# Fitting a minibinder to an HU family protein

The target is an HU family DNA-binding protein from Eubacteriales. The site is a helical stretch with exposed hydrophobic and acidic side chains, bordered by loops and strands. Nothing here is measured: every structure and outcome is a prediction.

Target sequence: MVLIKGGQMKQKIIKPGVVRRIAEKIADEGINIPKETVDICLTAFLDTVADILSEGDSVVLKGYMNIYPKQYKAKEVKNVADQSRVYIPAHYKARIKTGTKLNAACKDLKGEM

Starting binder, a 66-residue helical miniprotein: MSSFFRLFKDNGKLVKGFAAAILNHFKKKGDKEQARQFLELMLRTLEREGADEEAIEAVRSALREL

Predicted structure:
């Protein structure tokens, strides 16, 4: 649950806020886990995802997201303004594709926000 | 905690990394009993949710290392 002060602007929730909300969800299930332990678990999750991607593998969290390395081929691009050419070597980037539960969470958001 | 562990049920590598981090954390604190309680909760949840065998074995292996 996001508590928006006055509803005047959208907020970015950073890691301590995410940790607090995780601990609250767990407490709602009747389990009291210290925020310090939740924080360590969240860090372990993130670091493990990075390790898996570094091995060339993907992390599939069914319904939520697919996290994978994607290869981009080497190419040259032309700067139209000055006719210079830039070579971009082959590289990998991490990508995330959202799943149905995350997309559905946004379904009822209203127009301009 | 059961909602959180459900995310991991089909990803044994993720479970293995997570279990190792828990072991390391509580070993640093000198609290093997907390590590055991946490890992047993995790194992019980994964078994209840029908997690794949790789995920379950990762937690069982971590428990054996205690």

Each mutant is built on the best design so far, which I call the template, and compared with it. Swaps always refer to the binder. The starting design has no reliably modelled position on the target.

## The binder's first two helices

With S2A, N11S and F18L, the binder is predicted to grip the target about the same. Neither version settles into a trustworthy pose, so there are no contacts to interpret, and the template stays.

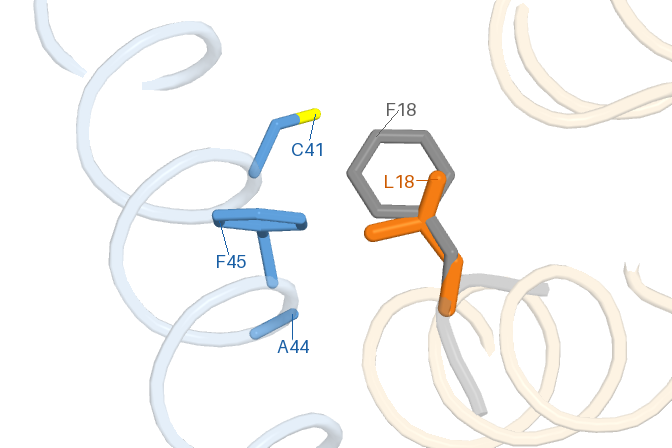
F18L beside target C41, A44 and F45, with the old side chain gray, the new one orange and target residues blue. The close-ups each come from a single predicted structure, whose polar contacts are dashed; the text counts only contacts that most of the models share.

S3Y, K13S, F18W and A21L place the next mutant below the template in predicted binding. Three swaps add bulk and one removes a charge, but without a reliable pose I cannot say which matters.

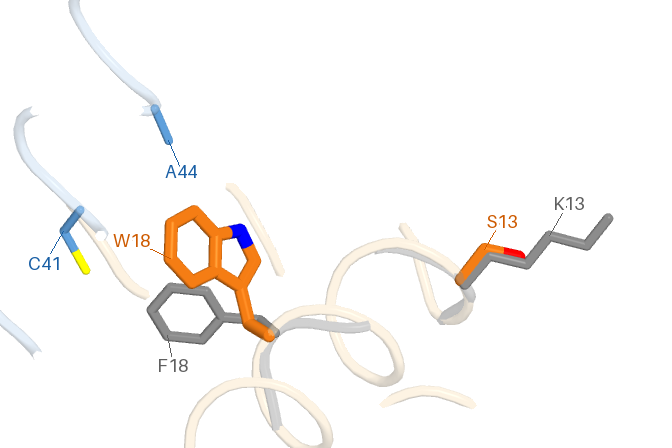
F18W and K13S, with the old binder laid onto the new pose and target C41 and A44 drawn.

The K13Q, F26Y, K29N mutant's modelled grip is looser than the template's. Helix 2 gives up two positive charges, which might suit an acidic site poorly, though the pose remains uncertain.

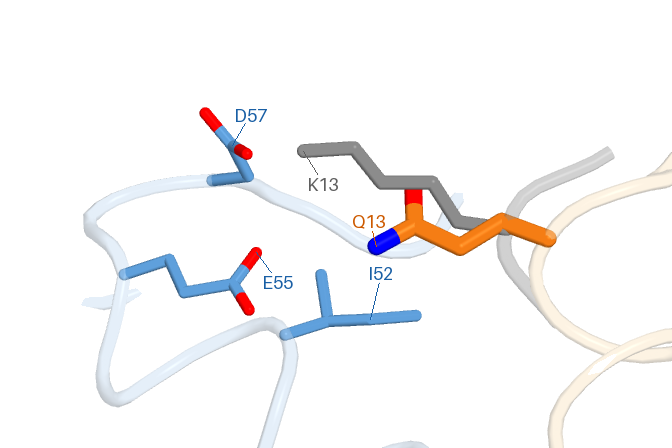
K13Q with target I52, E55 and D57.

For R6E with A21K, predicted affinity is higher, and a credible pose appears. Binder K21, in helix 2, lies against target A44, D47 and T48 and forms a salt bridge with D51. Lysine seems well suited here, with a hydrocarbon stem for packing and a charged tip for the acid. E6, in helix 1, makes no lasting contact, though it could contribute indirectly. Both swaps enter the template.

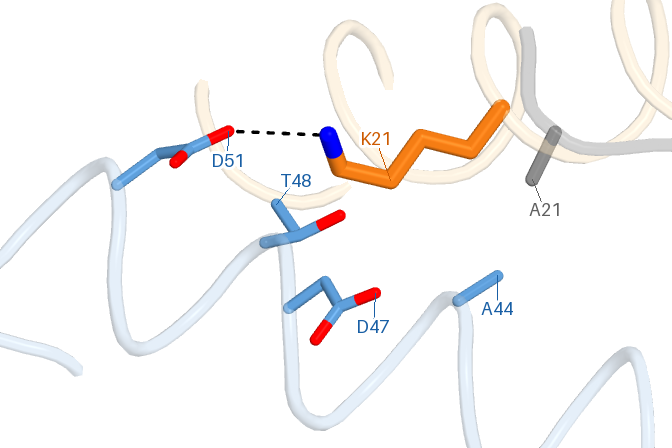
A21K with target A44, D47, T48 and D51.

## Around the target's I33 loop and strands

Together, M1H, F38V and L41M push predicted binding sharply upward. In helix 3, binder M41 reaches target I33, where leucine made no steady contact, and V38 keeps the phenylalanine's contact with target C41. At the N-terminus, H1 only grazes target E29, giving up methionine's backbone hydrogen bond there and its packing on target I26 and I33. Meanwhile, binder F4 gains target F45, and binder F26 gains target I40. I suspect the hydrophobic face seats better as a whole. All three swaps carry forward.

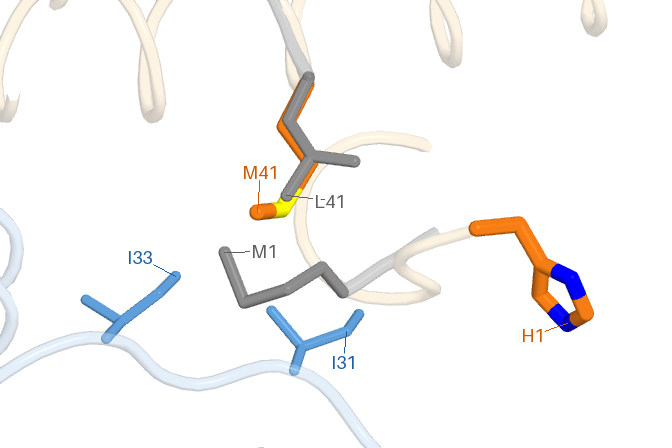
M1H and L41M with target I31 and I33, the old binder laid onto the new pose.

With L7V, N11L and H25V, the binder is expected to grip far worse. Binder V7 adds target L61 to its Y64 contact, L11 in the following loop packs against target V59, and V25 still meets target I40. Other contacts appear too, but binder F4 leaves target F45 and meets target I22. That shift may cost more than the new packing repays.

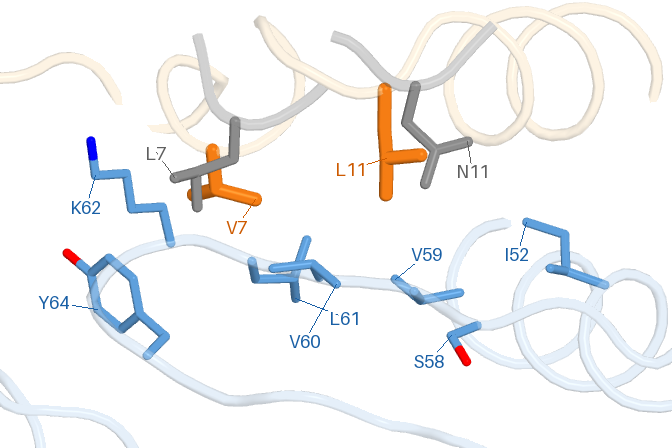
L7V and N11L with target I52, S58 to K62, and Y64.

## Helix 2 along the target's helix

K21Y, I22M and H25L put the mutant far below the template in predicted binding. Binder Y21 still covers target A44 and D47 but loses T48 and the D51 salt bridge. M22 trades target A44 for I40 while keeping C41, L25 stays on target I40, and binder F18 loses target F45. The missing charge pair and aromatic contact are plausible causes.

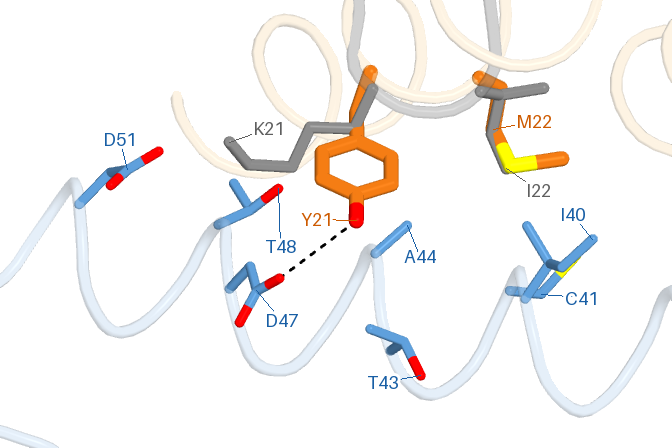
K21Y and I22M with target I40, C41, T43, A44, D47, T48 and D51.

The I22V, H25R, F26L, E65Q mutant's predicted grip is tighter than before. Binder R25 keeps histidine's packing on target I40 and adds a salt bridge to D47. L26 touches target T37 as well as I40, while V22 only brushes target C41 and A44. Q65, in helix 4, makes no steady contact, just like the glutamate. Elsewhere, binder K29 settles against target E36 and I40 and binder Q34 against target P34, although K21 loses its packing on target T48. Smaller side chains may let the helices nestle together while arginine reaches the acid. This mutant becomes the template.

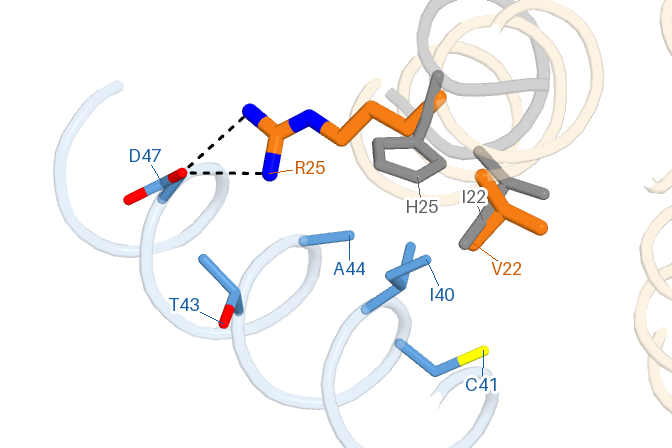
H25R and I22V with target I40, C41, T43, A44 and D47.

## Helix 3 and its neighbours

For F18M with Q34I, computed affinity is much lower, so the template stays. Binder M18 retains phenylalanine's partners, target C41, A44 and F45, and the backbone hydrogen bond to T48, though a flexible chain may fill that space less well than a ring. I34 touches target T37 but loses glutamine's hydrogen bond to it and the packing on P34. Either swap could be responsible.

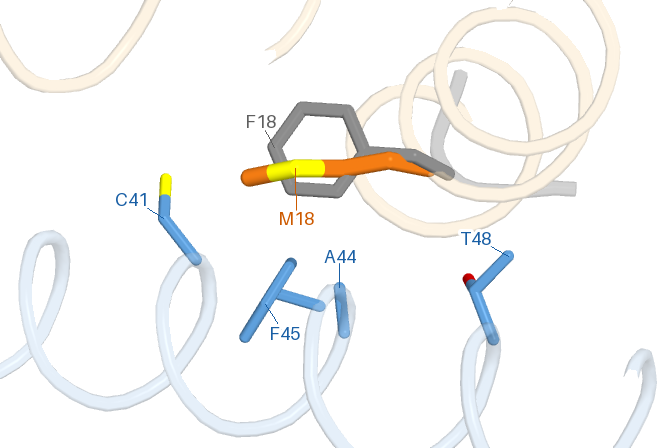
F18M with target C41, A44, F45 and T48.

K28R, Q37L and E53P leave predicted binding essentially where it was. Binder L37 packs against target I33, where glutamine only skimmed the loop, and positions 28 and 53 make no steady contact before or after. The extra hydrophobic contact brings no evident gain, and the template is unchanged.

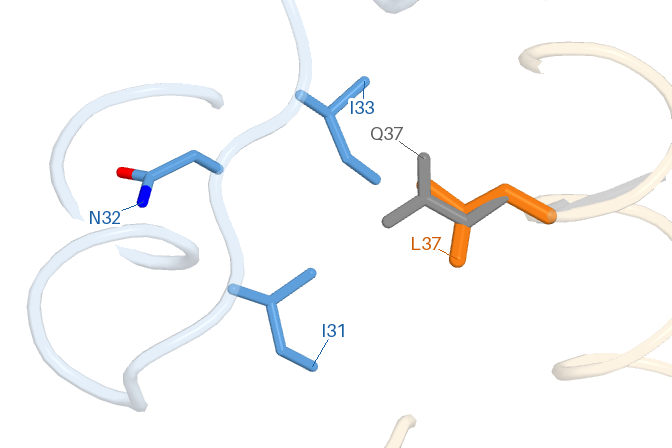
Q37L with target I31, N32 and I33.

With L7F, L14N, Q34N and Q37G, the modelled grip is far worse. Binder N14 keeps only target I52 of leucine's three partners, losing F45 and T48. F7 exchanges target Y64 for V59, N34 preserves glutamine's contacts, and G37 loses touch with the target. Binder K13 also loses target I52 and its D57 salt bridge, and F18 loses target C41. Despite small gains elsewhere, a polar residue in the hydrophobic patch probably hurts, and glycine may destabilize helix 3.

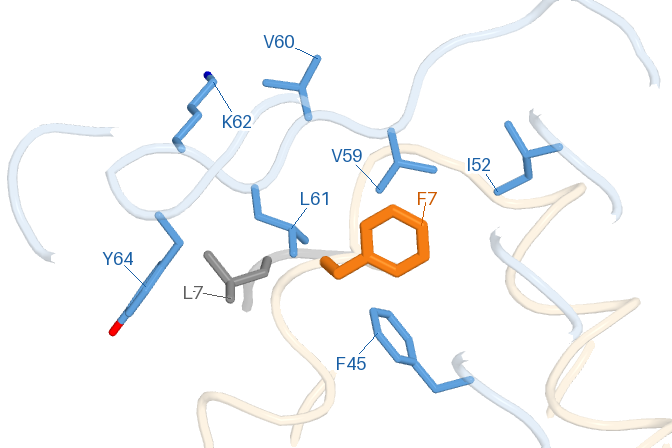
L7F with target F45, I52, V59 to K62, and Y64.

## The hydrophobic centre and its acidic rim

K21A, V22I, L26F and V38F rank far below the template in predicted binding, and the pose becomes unreliable again. All four restore starting residues. Alanine cannot make binder K21's salt bridge to target D51 or its hydrogen bond to T48, and the three larger side chains may crowd the interface.

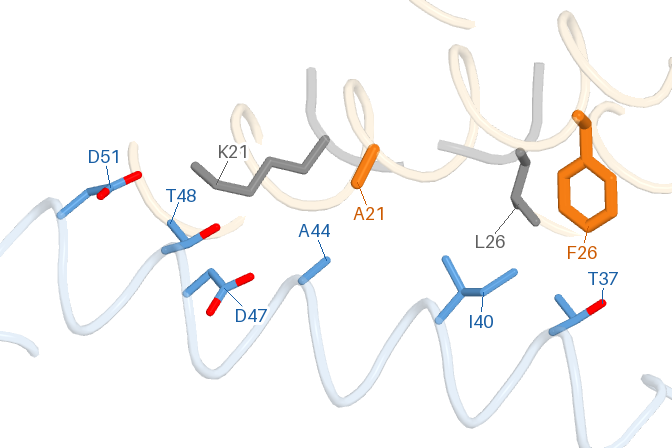
K21A and L26F with target T37, I40, A44, D47, T48 and D51.

The F18M, K21H, L26F, Q37L mutant's expected grip is much looser. Binder H21 still packs along the target helix but offers D51 a hydrogen bond in place of a salt bridge. M18 loses target C41, F26 has no steady partner, and L37 meets target T37. Binder G17 gains a backbone hydrogen bond to target T48, but K29 loses target E36 and I40. Two charge pairs are therefore gone, which may explain much of the drop.

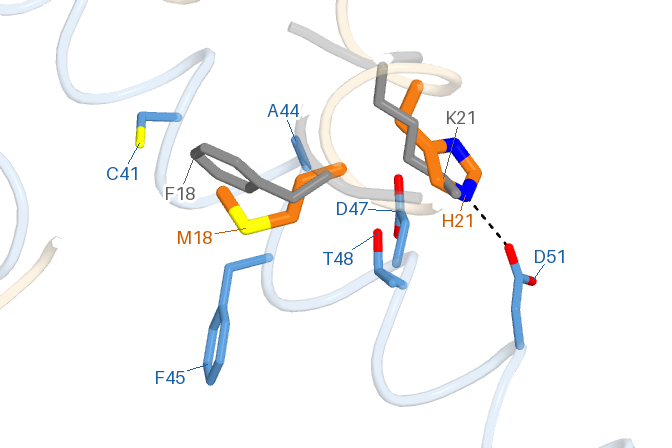
K21H and F18M with target C41, A44, F45, D47, T48 and D51.

For V22M, L26F, K29D and M41Q, predicted affinity is far lower. Binder D29 loses lysine's packing and its salt bridge to target E36, a residue it would tend to repel. Q41 gives up target I33, and F26 keeps target I40 but loses T37. M22 packs against target I40 and C41, which apparently cannot compensate.

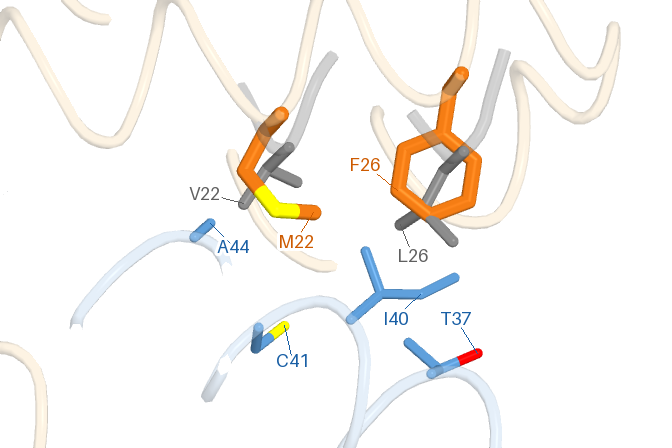
V22M and L26F with target T37, I40, C41 and A44.

K13R, G17F, F18M and M41A drive computed binding steeply downward. Binder R13 preserves the salt bridges to target E55 and D57. F17 presses on target T48, which glycine scarcely reached, while M18 loses the backbone hydrogen bond to that threonine. A41 touches target I31 instead of I33. Binder F4 leaves target F45 for I22 and I26, suggesting that the added bulk may displace the binder.

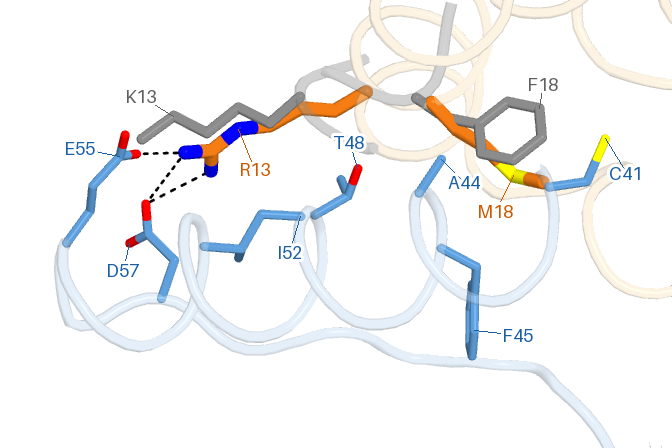
F18M and K13R with target C41, A44, F45, T48, I52, E55 and D57.

With G17N and R25H, the binder is predicted to grip far worse. Binder H25 stays on target I40 but loses the D47 salt bridge, while N17 and K21 both gain packing on target T48. The lost charge pair could explain this, as could crowding at position 17.

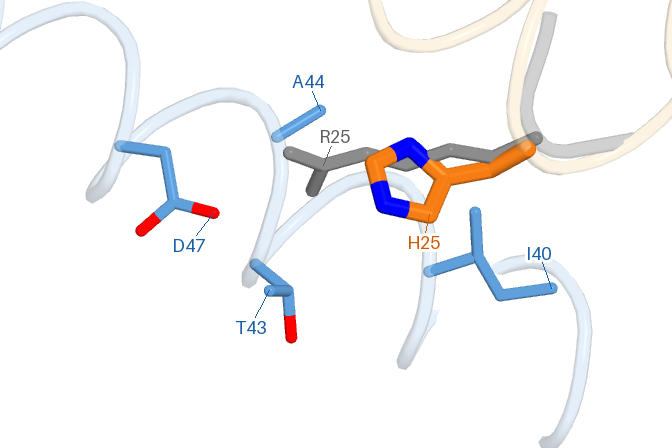
G17N and R25H with target I40, T43, A44 and D47.

## What this target wants

The best design is the template completed by I22V, H25R, F26L and E65Q, which also carries R6E, A21K, M1H, F38V and L41M. It has a confidently modelled interface and is predicted to bind far better than the start.

Final sequence: HSSFFELFKDNGKLVKGFAAKVLNRLKKKGDKEQARQVLEMMLRTLEREGADEEAIEAVRSALRQL

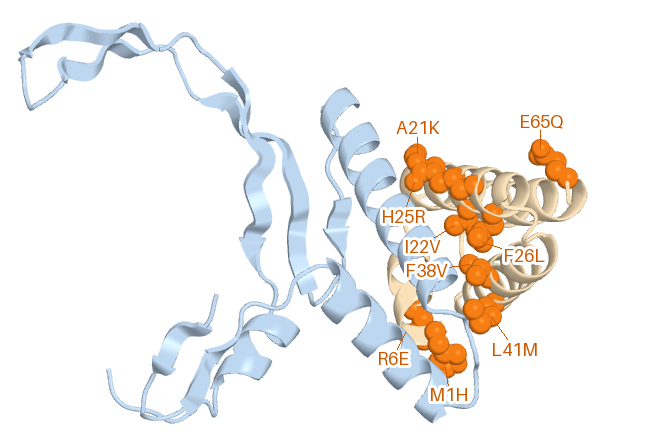
The final complex, with the target pale blue, the binder pale orange and side chains that differ from the start as orange spheres.

The predictions favor a hydrophobic centre, with binder F4, F8, L14 and F18 gathered on target F45. Around it, binder L7 covers target L61 and Y64, L26 meets target T37 and I40, V38 meets target C41, and M41 reaches target I33. Binder Q34 supplies a hydrogen bond to target T37.

They also favor long, positively charged side chains along helix 2: binder K13 for target E55 and D57, K21 for target D51, R25 for target D47, and K29 for target E36. Each packs against the target as well as pairing with an acid.

The changes to avoid, by these predictions, are removing those charges, putting polar residues at binder 14 or 41, replacing F18 with methionine, and adding bulk at 17, 22, 26 or 38. Every mutant combines several swaps, so these preferences are inferences from groups of changes.